# Side-chain swaps in a minibinder against aspartate 1-decarboxylase

The target, a bacterial aspartate 1-decarboxylase: MLRTLMTSKIHRATVTQADLHYVGSVTIDPVLTEAAGLVEHEQVTIVDIANGHRLTTYVIAGERGSGVIGINGAAAHLVSPGDLVIIMAYGQLDAAEVASHQPRVVHVDEDNRIVAIGEDGAQPVPGMPDQIDGRTSHGLR

The starting binder, 65 residues long: SREERELRARLAEQSQVLLRAGRREAEEYQPPEEQEQYVRNFEEGIEVYRAKRIERLRERLRAAQ

Modelled complex:
Amino acid sequence: MLRTLMTSKIHRATVTQADLHYVGSVTIDPVLTEAAGLVEHEQVTIVDIANGHRLTTYVIAGERGSGVIGINGAAAHLVSPGDLVIIMAYGQLDAAEVASHQPRVVHVDEDNRIVAIGEDGAQPVPGMPDQIDGRTSHGLR
Amino acid sequence: SREERELRARLAEQSQVLLRAGRREAEEYQPPEEQEQYVRNFEEGIEVYRAKRIERLRERLRAAQ
């Protein structure tokens, strides 16, 4: 039996562009997608933290090292440049794969530079930008 | 503040990288008659992005005081 599990996440990245007039896709700096184990054209789900909207689209490669996160097409009605998003991918795993599965979670700073890579779906969320929820956020390592 | 000036400098540099990427995307994927509008929209998006980044920094600095 195959089960659908989250395989990759880019956590709290900042949208750098949103444009209604292009093919529905998300443009992502390959530094981020490679770290998350994502490939070009892979289906992703994106959640905008500012407004809670969810959308499904596919990855295209942006300029390497640029930090680009561009939401293209009709999905751009749902997000604005500067918004924080969570980008997730899912895969179909058999029982053996499920037993040893570790999702790849990429944490980025406000410039979309990698600050940590986790392999644990239960890994604590990095502290809120304003640190509302705690004085000692255990950083992801 | 010093942090804000440093962020503005980083954002100015990053904006040039993003704008170059946007112009390349226009040339590669947009019909000639739409390329200028694409770049203008991209520039507007960059300004919204920069404003949000600065606002977020200011909120963090206020919360730390």

The site is a patch of strands and loops, met by two binder helices. Helix 1 lies against target T16, E63, S66 and V68 and reaches D111. Helix 2 runs from target Y22, across Q17, T16, T14 and the P81–D83 stretch, to an acidic loop carrying E110 and D111.

All structures and binding effects here are computed, not measured. Each variant is made from, and compared with, the best design so far, called the reference. Swap positions always belong to the binder.

1. When Q to F at position 14 and G to P at position 45 are introduced into the starting design, predicted binding declines sharply. Binder Q14 only grazes target S66 and D111, and binder G45 grazes target T16, Q17 and P81, yet the variant cannot be placed reliably. Proline may distort helix 2, though the two effects cannot be separated. Neither swap is kept.

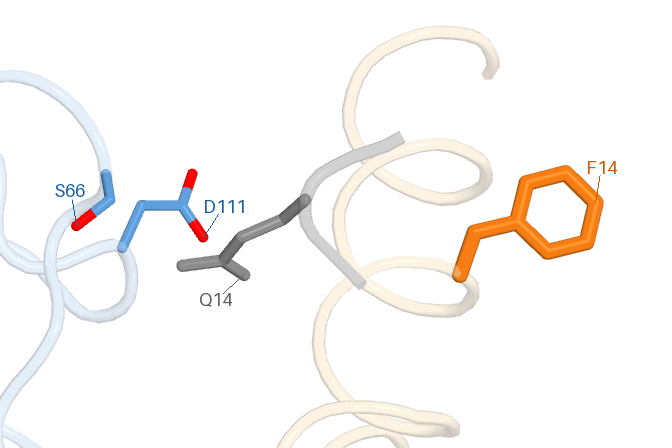
Q to F at position 14, overlaid on the reference pose near target S66 and D111, with the old side chain gray, the new one orange and target residues blue. Each close-up shows one of several predicted models, with close polar atoms joined by dashes; the text counts only contacts that most of the models share.

2. Y to Q at position 49 is predicted to impair binding severely. The tyrosine, midway along helix 2, rests on target T14 and T16, and with glutamine no dependable pose emerges. A flexible amide presumably cannot cover these threonines as a flat ring does. The tyrosine stays.

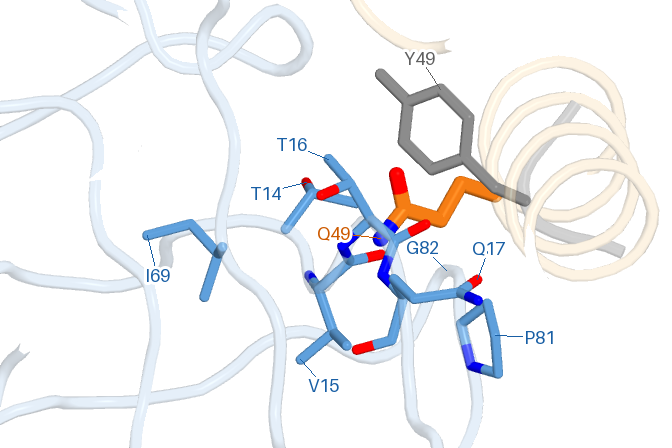
Y to Q at position 49, overlaid on the reference pose near target T14, T16 and P81.

3. What R to Y at position 24 and Y to S at position 49 do to modelled binding is reduce it greatly. Binder R24 merely brushes target E63, while serine removes the ring covering target T14 and T16. The pose again becomes uncertain, and variant 2 makes position 49 the likelier cause. The reference stands.

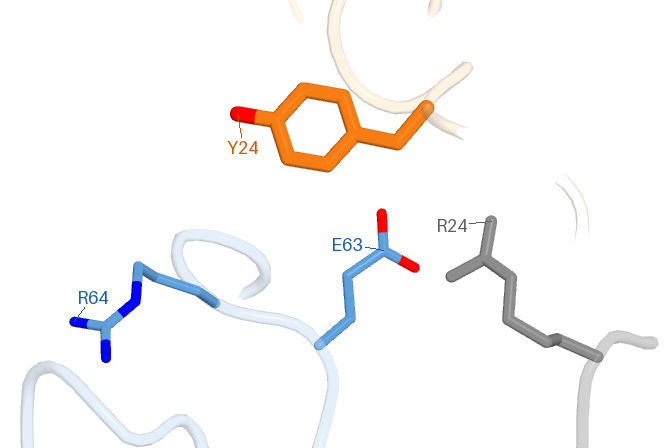
R to Y at position 24, overlaid on the reference pose near target E63 and R64.

4. Binding under R to G at position 53 is predicted to be badly impaired. This helix 2 arginine forms salt bridges with target E110 and D111, lies against E110 and hydrogen-bonds to its backbone. Glycine offers no such side chain and may also loosen the helix. No convincing pose remains, and the arginine is retained.

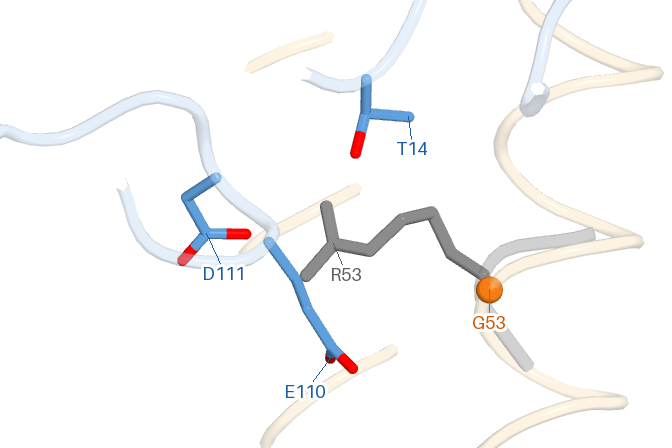
R to G at position 53, overlaid on the reference pose near target T14, E110 and D111.

5. With Y to R at position 29 and Q to Y at position 30, the binder is expected to be tighter than the reference. At the end of helix 1, binder Y29 has no stable partner, whereas arginine reaches target I60. In the adjoining loop, the new tyrosine takes over glutamine's contact with target Y22, perhaps offering a broader face. Binder R56 also gains a salt bridge to target E110. The swaps share the credit, and both carry forward.

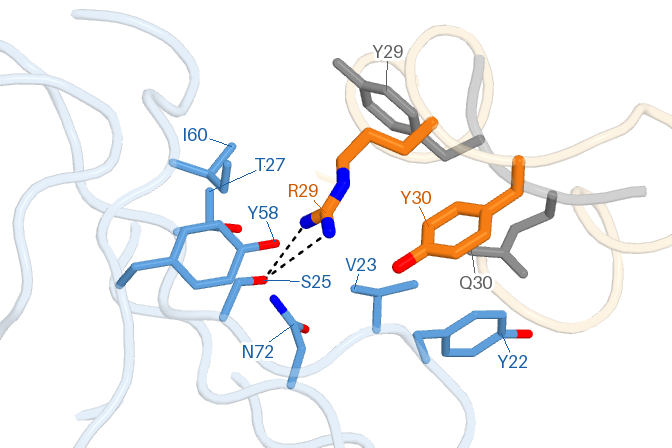
Y to R at position 29 and Q to Y at position 30, with target Y22, T27, I60 and N72.

6. Once R to G at position 20 and Y to A at position 38 are introduced, the modelled interaction strengthens. Position 20 holds no lasting contact either way, and alanine gives up the tyrosine's packing against target Y22. Elsewhere, binder R29 gains a salt bridge to target D19 and a hydrogen bond to target N72, and binder Q14 meets target D111. Binder L18 and Y30 leave target V68 and Y22 respectively, and binder F42 loses a backbone hydrogen bond to target Q17. Removing the bulky ring may let R29 settle among polar partners, but neither swap is tested alone. This becomes the reference.

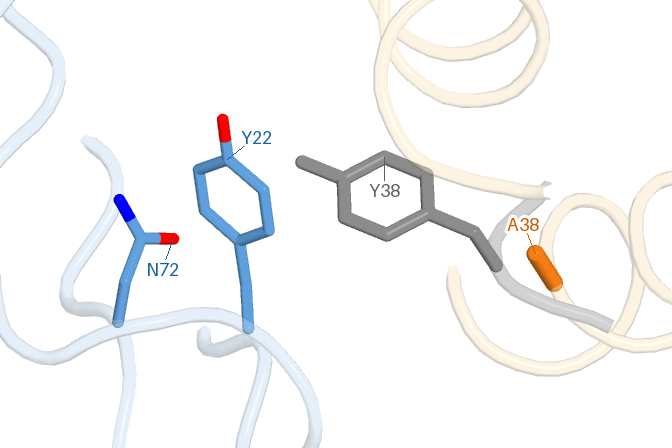
Y to A at position 38, with target Y22 and N72.

7. When R to H at position 53 and R to L at position 56 enter the reference, computed binding falls steeply. The first arginine grips target E110 and D111, while the second hydrogen-bonds to the backbone of target G82 and touches L84. Histidine is shorter and mostly uncharged, and leucine's side chain cannot donate a hydrogen bond, which may be why no reliable pose is found. Both arginines stay.

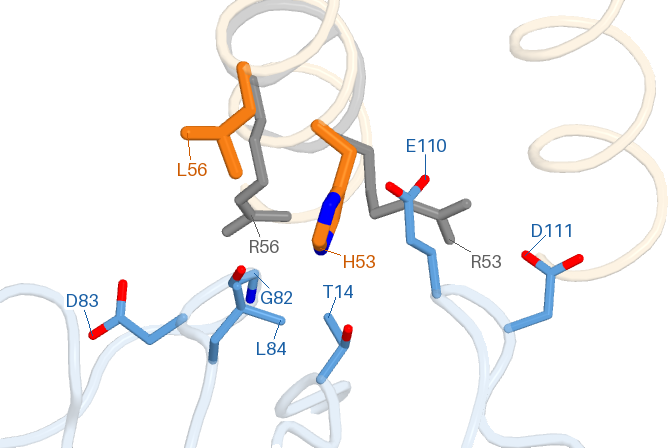
R to H at position 53 and R to L at position 56, overlaid on the reference pose near target G82, L84, E110 and D111.

8. R to I at position 60 is predicted to impair binding. The arginine, late in helix 2, pairs with target E110, whereas isoleucine finds no steady partner. Binder R29 also loses its hydrogen bond to target N72. The acidic loop seems to reward positive charge beyond position 53, and the swap is dropped.

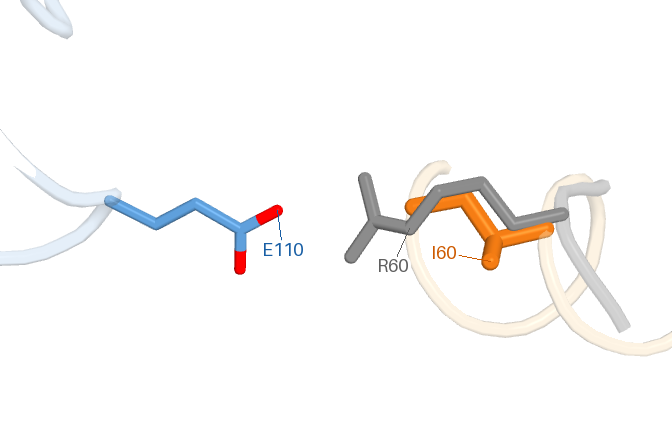
R to I at position 60, with target E110.

9. The effect of Y to Q at position 30 is to reduce predicted binding. In this reference the tyrosine hydrogen-bonds to target D19 and leans on target H21, both of which glutamine only skims. Binder R29 trades its bonds to target D19 and T27 for contacts with target I60 and A61, while binder E25 picks up T27. This lone reversal shows that the tyrosine contributes here, possibly by helping position R29. It stays.

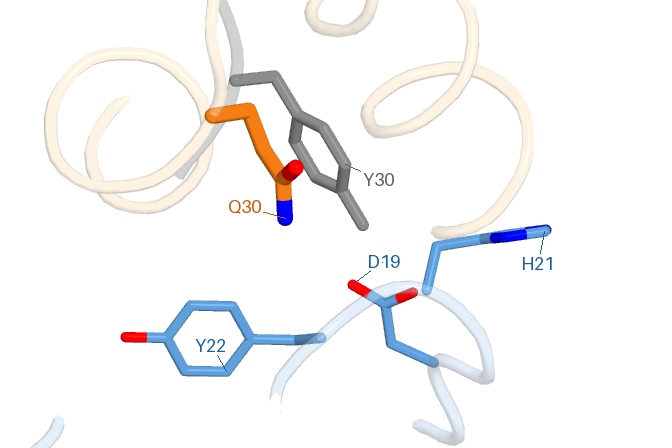
Y to Q at position 30, with target D19, H21 and Y22.

10. Binding under E to D at position 25 and Y to H at position 49 is predicted to be roughly preserved. Either acid at position 25 sits at the fringe of the site. Histidine keeps the tyrosine's contacts with target T16 and P81, losing T14 but adding G82. Set beside glutamine and serine, this suggests that a flat ring is what position 49 needs. The reference is unchanged.

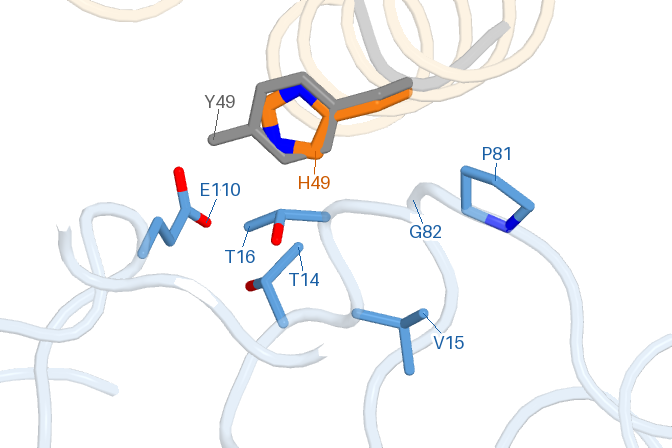
Y to H at position 49, with target T14, T16, P81 and G82.

11. With V to M at position 17 and R to Y at position 29, the binder is expected to be far looser. Methionine touches target S66 just as valine does. Tyrosine keeps the arginine's packing against target Y22 but loses the salt bridge to target D19 and the hydrogen bonds to T27 and N72. That polar network is the likelier loss, and neither swap is kept.

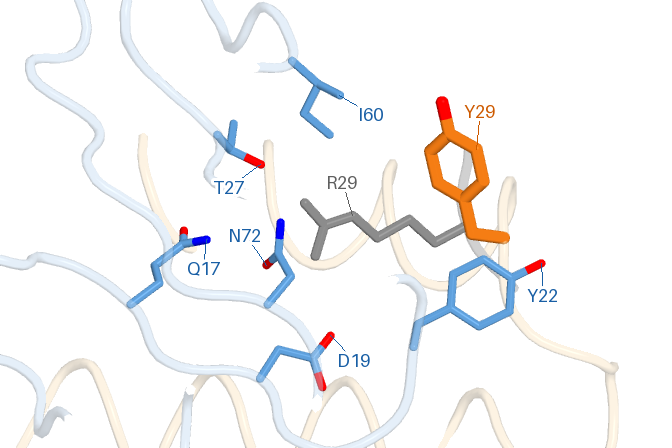
R to Y at position 29, with target D19, Y22, T27 and N72.

12. Once R to P at position 10 and L to F at position 18 are introduced, the computed interaction weakens. Phenylalanine extends leucine's contact with target T16 to G67 and V68. Proline, however, removes a salt bridge to target D111 and may strain helix 1, plausibly outweighing the added packing. Both swaps are discarded.

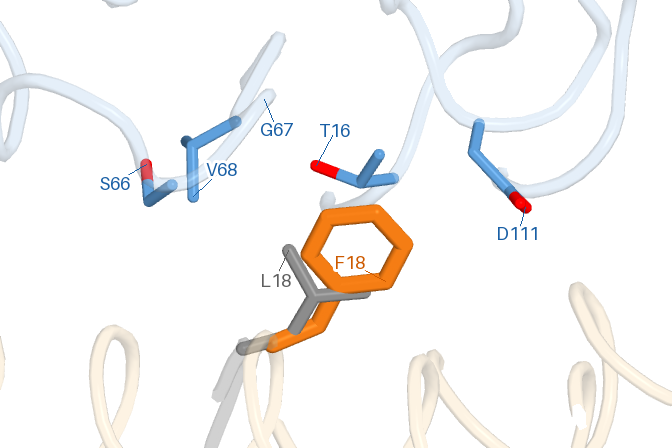
L to F at position 18, with target T16, G67 and V68.

13. When R to E at position 29 and R to Q at position 53 are introduced, predicted binding drops steeply and no trustworthy pose remains. Glutamate would bring a like charge to target D19, and glutamine cannot form arginine's salt bridges with target E110 and D111. Either could be responsible, and the reference keeps both arginines.

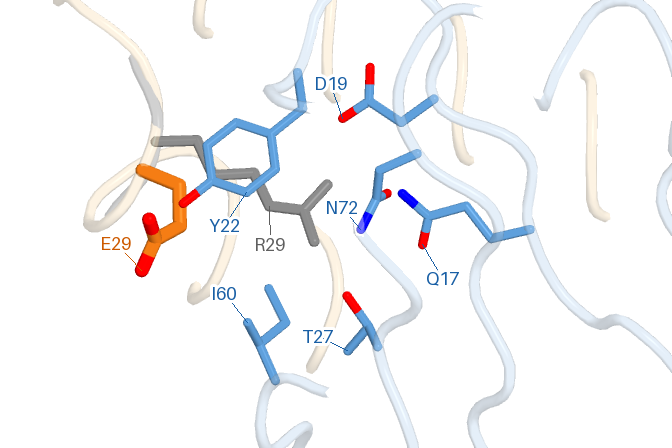
R to E at position 29, overlaid on the reference pose near target D19, Y22, T27 and N72.

14. Q to Y at position 14 with K to T at position 52 makes essentially no difference to predicted binding. Tyrosine exchanges glutamine's contact with target D111 for a hydrogen bond to the backbone of target S66. Threonine still touches target G82 but lacks lysine's salt bridge to target D83. Gain and loss may cancel, or both may be small. Neither swap carries forward.

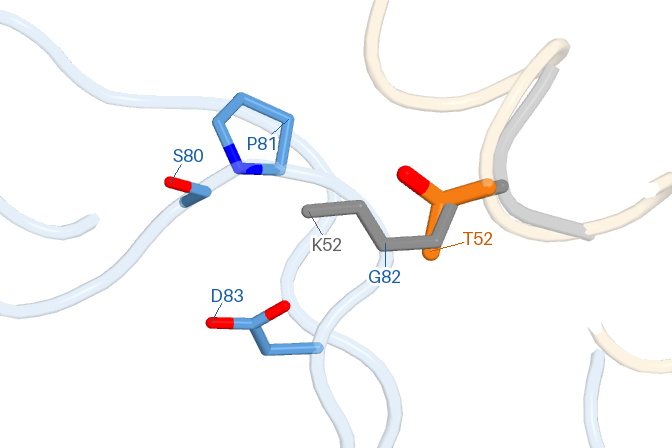
K to T at position 52, with target P81, G82 and D83.

15. What E to F at position 25 and Y to L at position 30 do to computed binding is reduce it. Phenylalanine, replacing a peripheral glutamate, lies against target Y22 and I60. Leucine also meets target Y22 but gives up tyrosine's contacts with D19 and H21, and binder R29 loses target D19 and T27. As in variant 9, new packing apparently fails to repay the lost polar bonds. The reference stands.

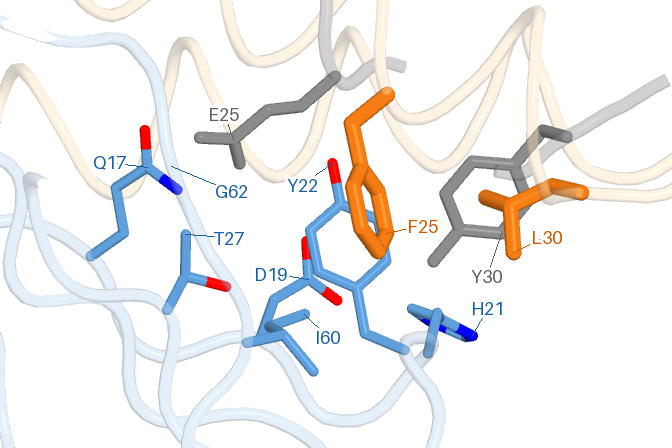
E to F at position 25 and Y to L at position 30, with target D19, H21, Y22 and I60.

16. Binding under G to M at position 45 and R to K at position 53 is predicted to be heavily impaired. Methionine adds packing against target A18 and P81. Lysine retains the bonds to target D111 and the E110 backbone, but not the salt bridge or packing with E110. Arginine's broad guanidinium group may be needed to span both acids, or methionine may be too large. Neither swap is kept.

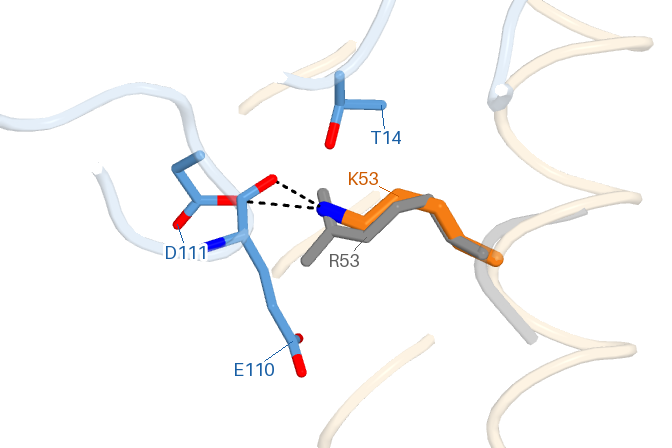
R to K at position 53, with target T14, E110 and D111.

17. With L to K at position 18, expected binding is on par with the reference. Lysine rests on target T16 as leucine does, presumably through its aliphatic stem. Helix 1 sheds contacts with target E63, S66 and D111, while binder Y49 gains target V15 and G82. The leucine stays.

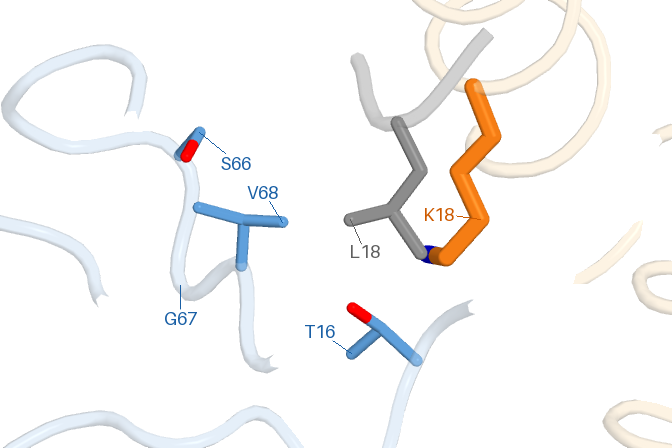
L to K at position 18, with target T16, S66 and V68.

18. Once G to T at position 45 is introduced, the predicted interaction strengthens. Glycine scarcely reaches target P81, whereas threonine fits against target Q17, A18 and P81 and hydrogen-bonds to the A18 backbone. Binder L18 also regains target V68. A small hydroxyl-bearing side chain appears to fill a gap while satisfying a backbone group. This becomes the reference.

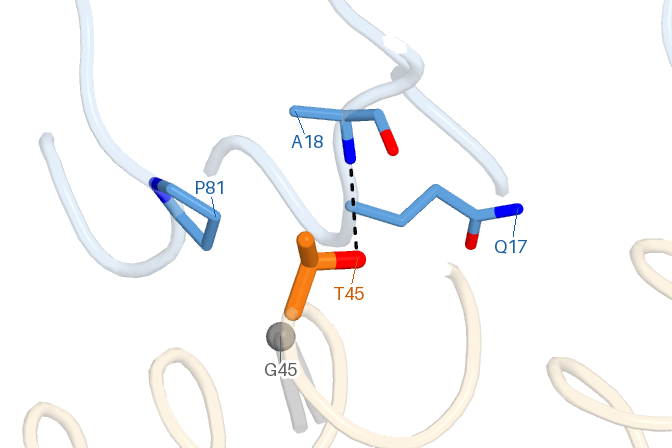
G to T at position 45, with target Q17, A18 and P81.

19. When K to T at position 52 is introduced alone, modelled binding declines sharply. Lysine lies against target G82, but with threonine the binder adopts another pose, in which this residue only grazes target I114. The same swap is tolerated in variant 14, alongside binder Y14 and G45, so context seems to matter, although the contacts do not explain how. The lysine stays.

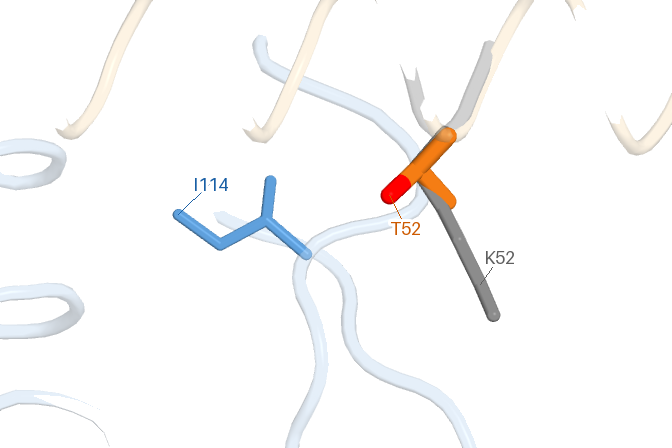
K to T at position 52 near target I114, with the reference binder overlaid on the variant's pose.

The best design is variant 18, predicted to bind far better than the start. It carries R to G at position 20, Y to R at position 29, Q to Y at position 30, Y to A at position 38 and G to T at position 45.

Its sequence: SREERELRARLAEQSQVLLGAGRREAEERYPPEEQEQAVRNFEETIEVYRAKRIERLRERLRAAQ

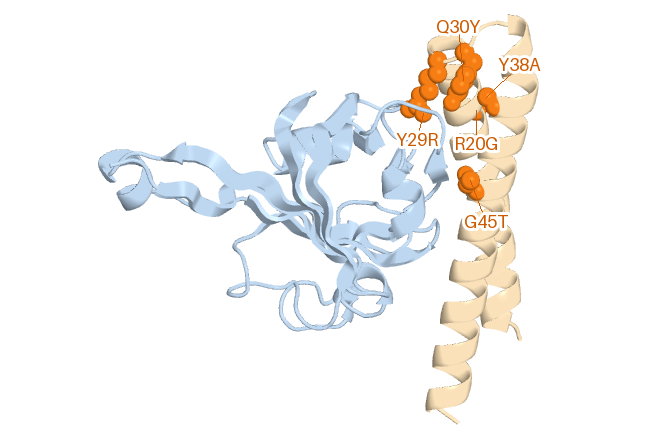
The whole final complex, with the target pale blue, the binder pale orange and side chains that differ from the start as orange spheres.

The predictions favor a binder with positive charge at both ends of the site and close packing between them. At one end, target E110 and D111 call for arginine at binder position 53, supported by binder R60 and probably R10, with R56 bonding to the backbone of target G82. At the other, they favor binder R29 reaching target D19, T27 and N72, with a hydrogen-bonding tyrosine at position 30. In between, they favor a flat ring at position 49 over target T16, a small polar threonine at position 45 beside target A18, and lysine as the safer choice at position 52. Small residues at positions 20 and 38 help as a pair, and position 18 accepts leucine or lysine. The changes to avoid are removing those arginines, stripping the ring from position 49, trading the polar bonds around target D19 for hydrophobic contact and, probably, putting proline in either helix.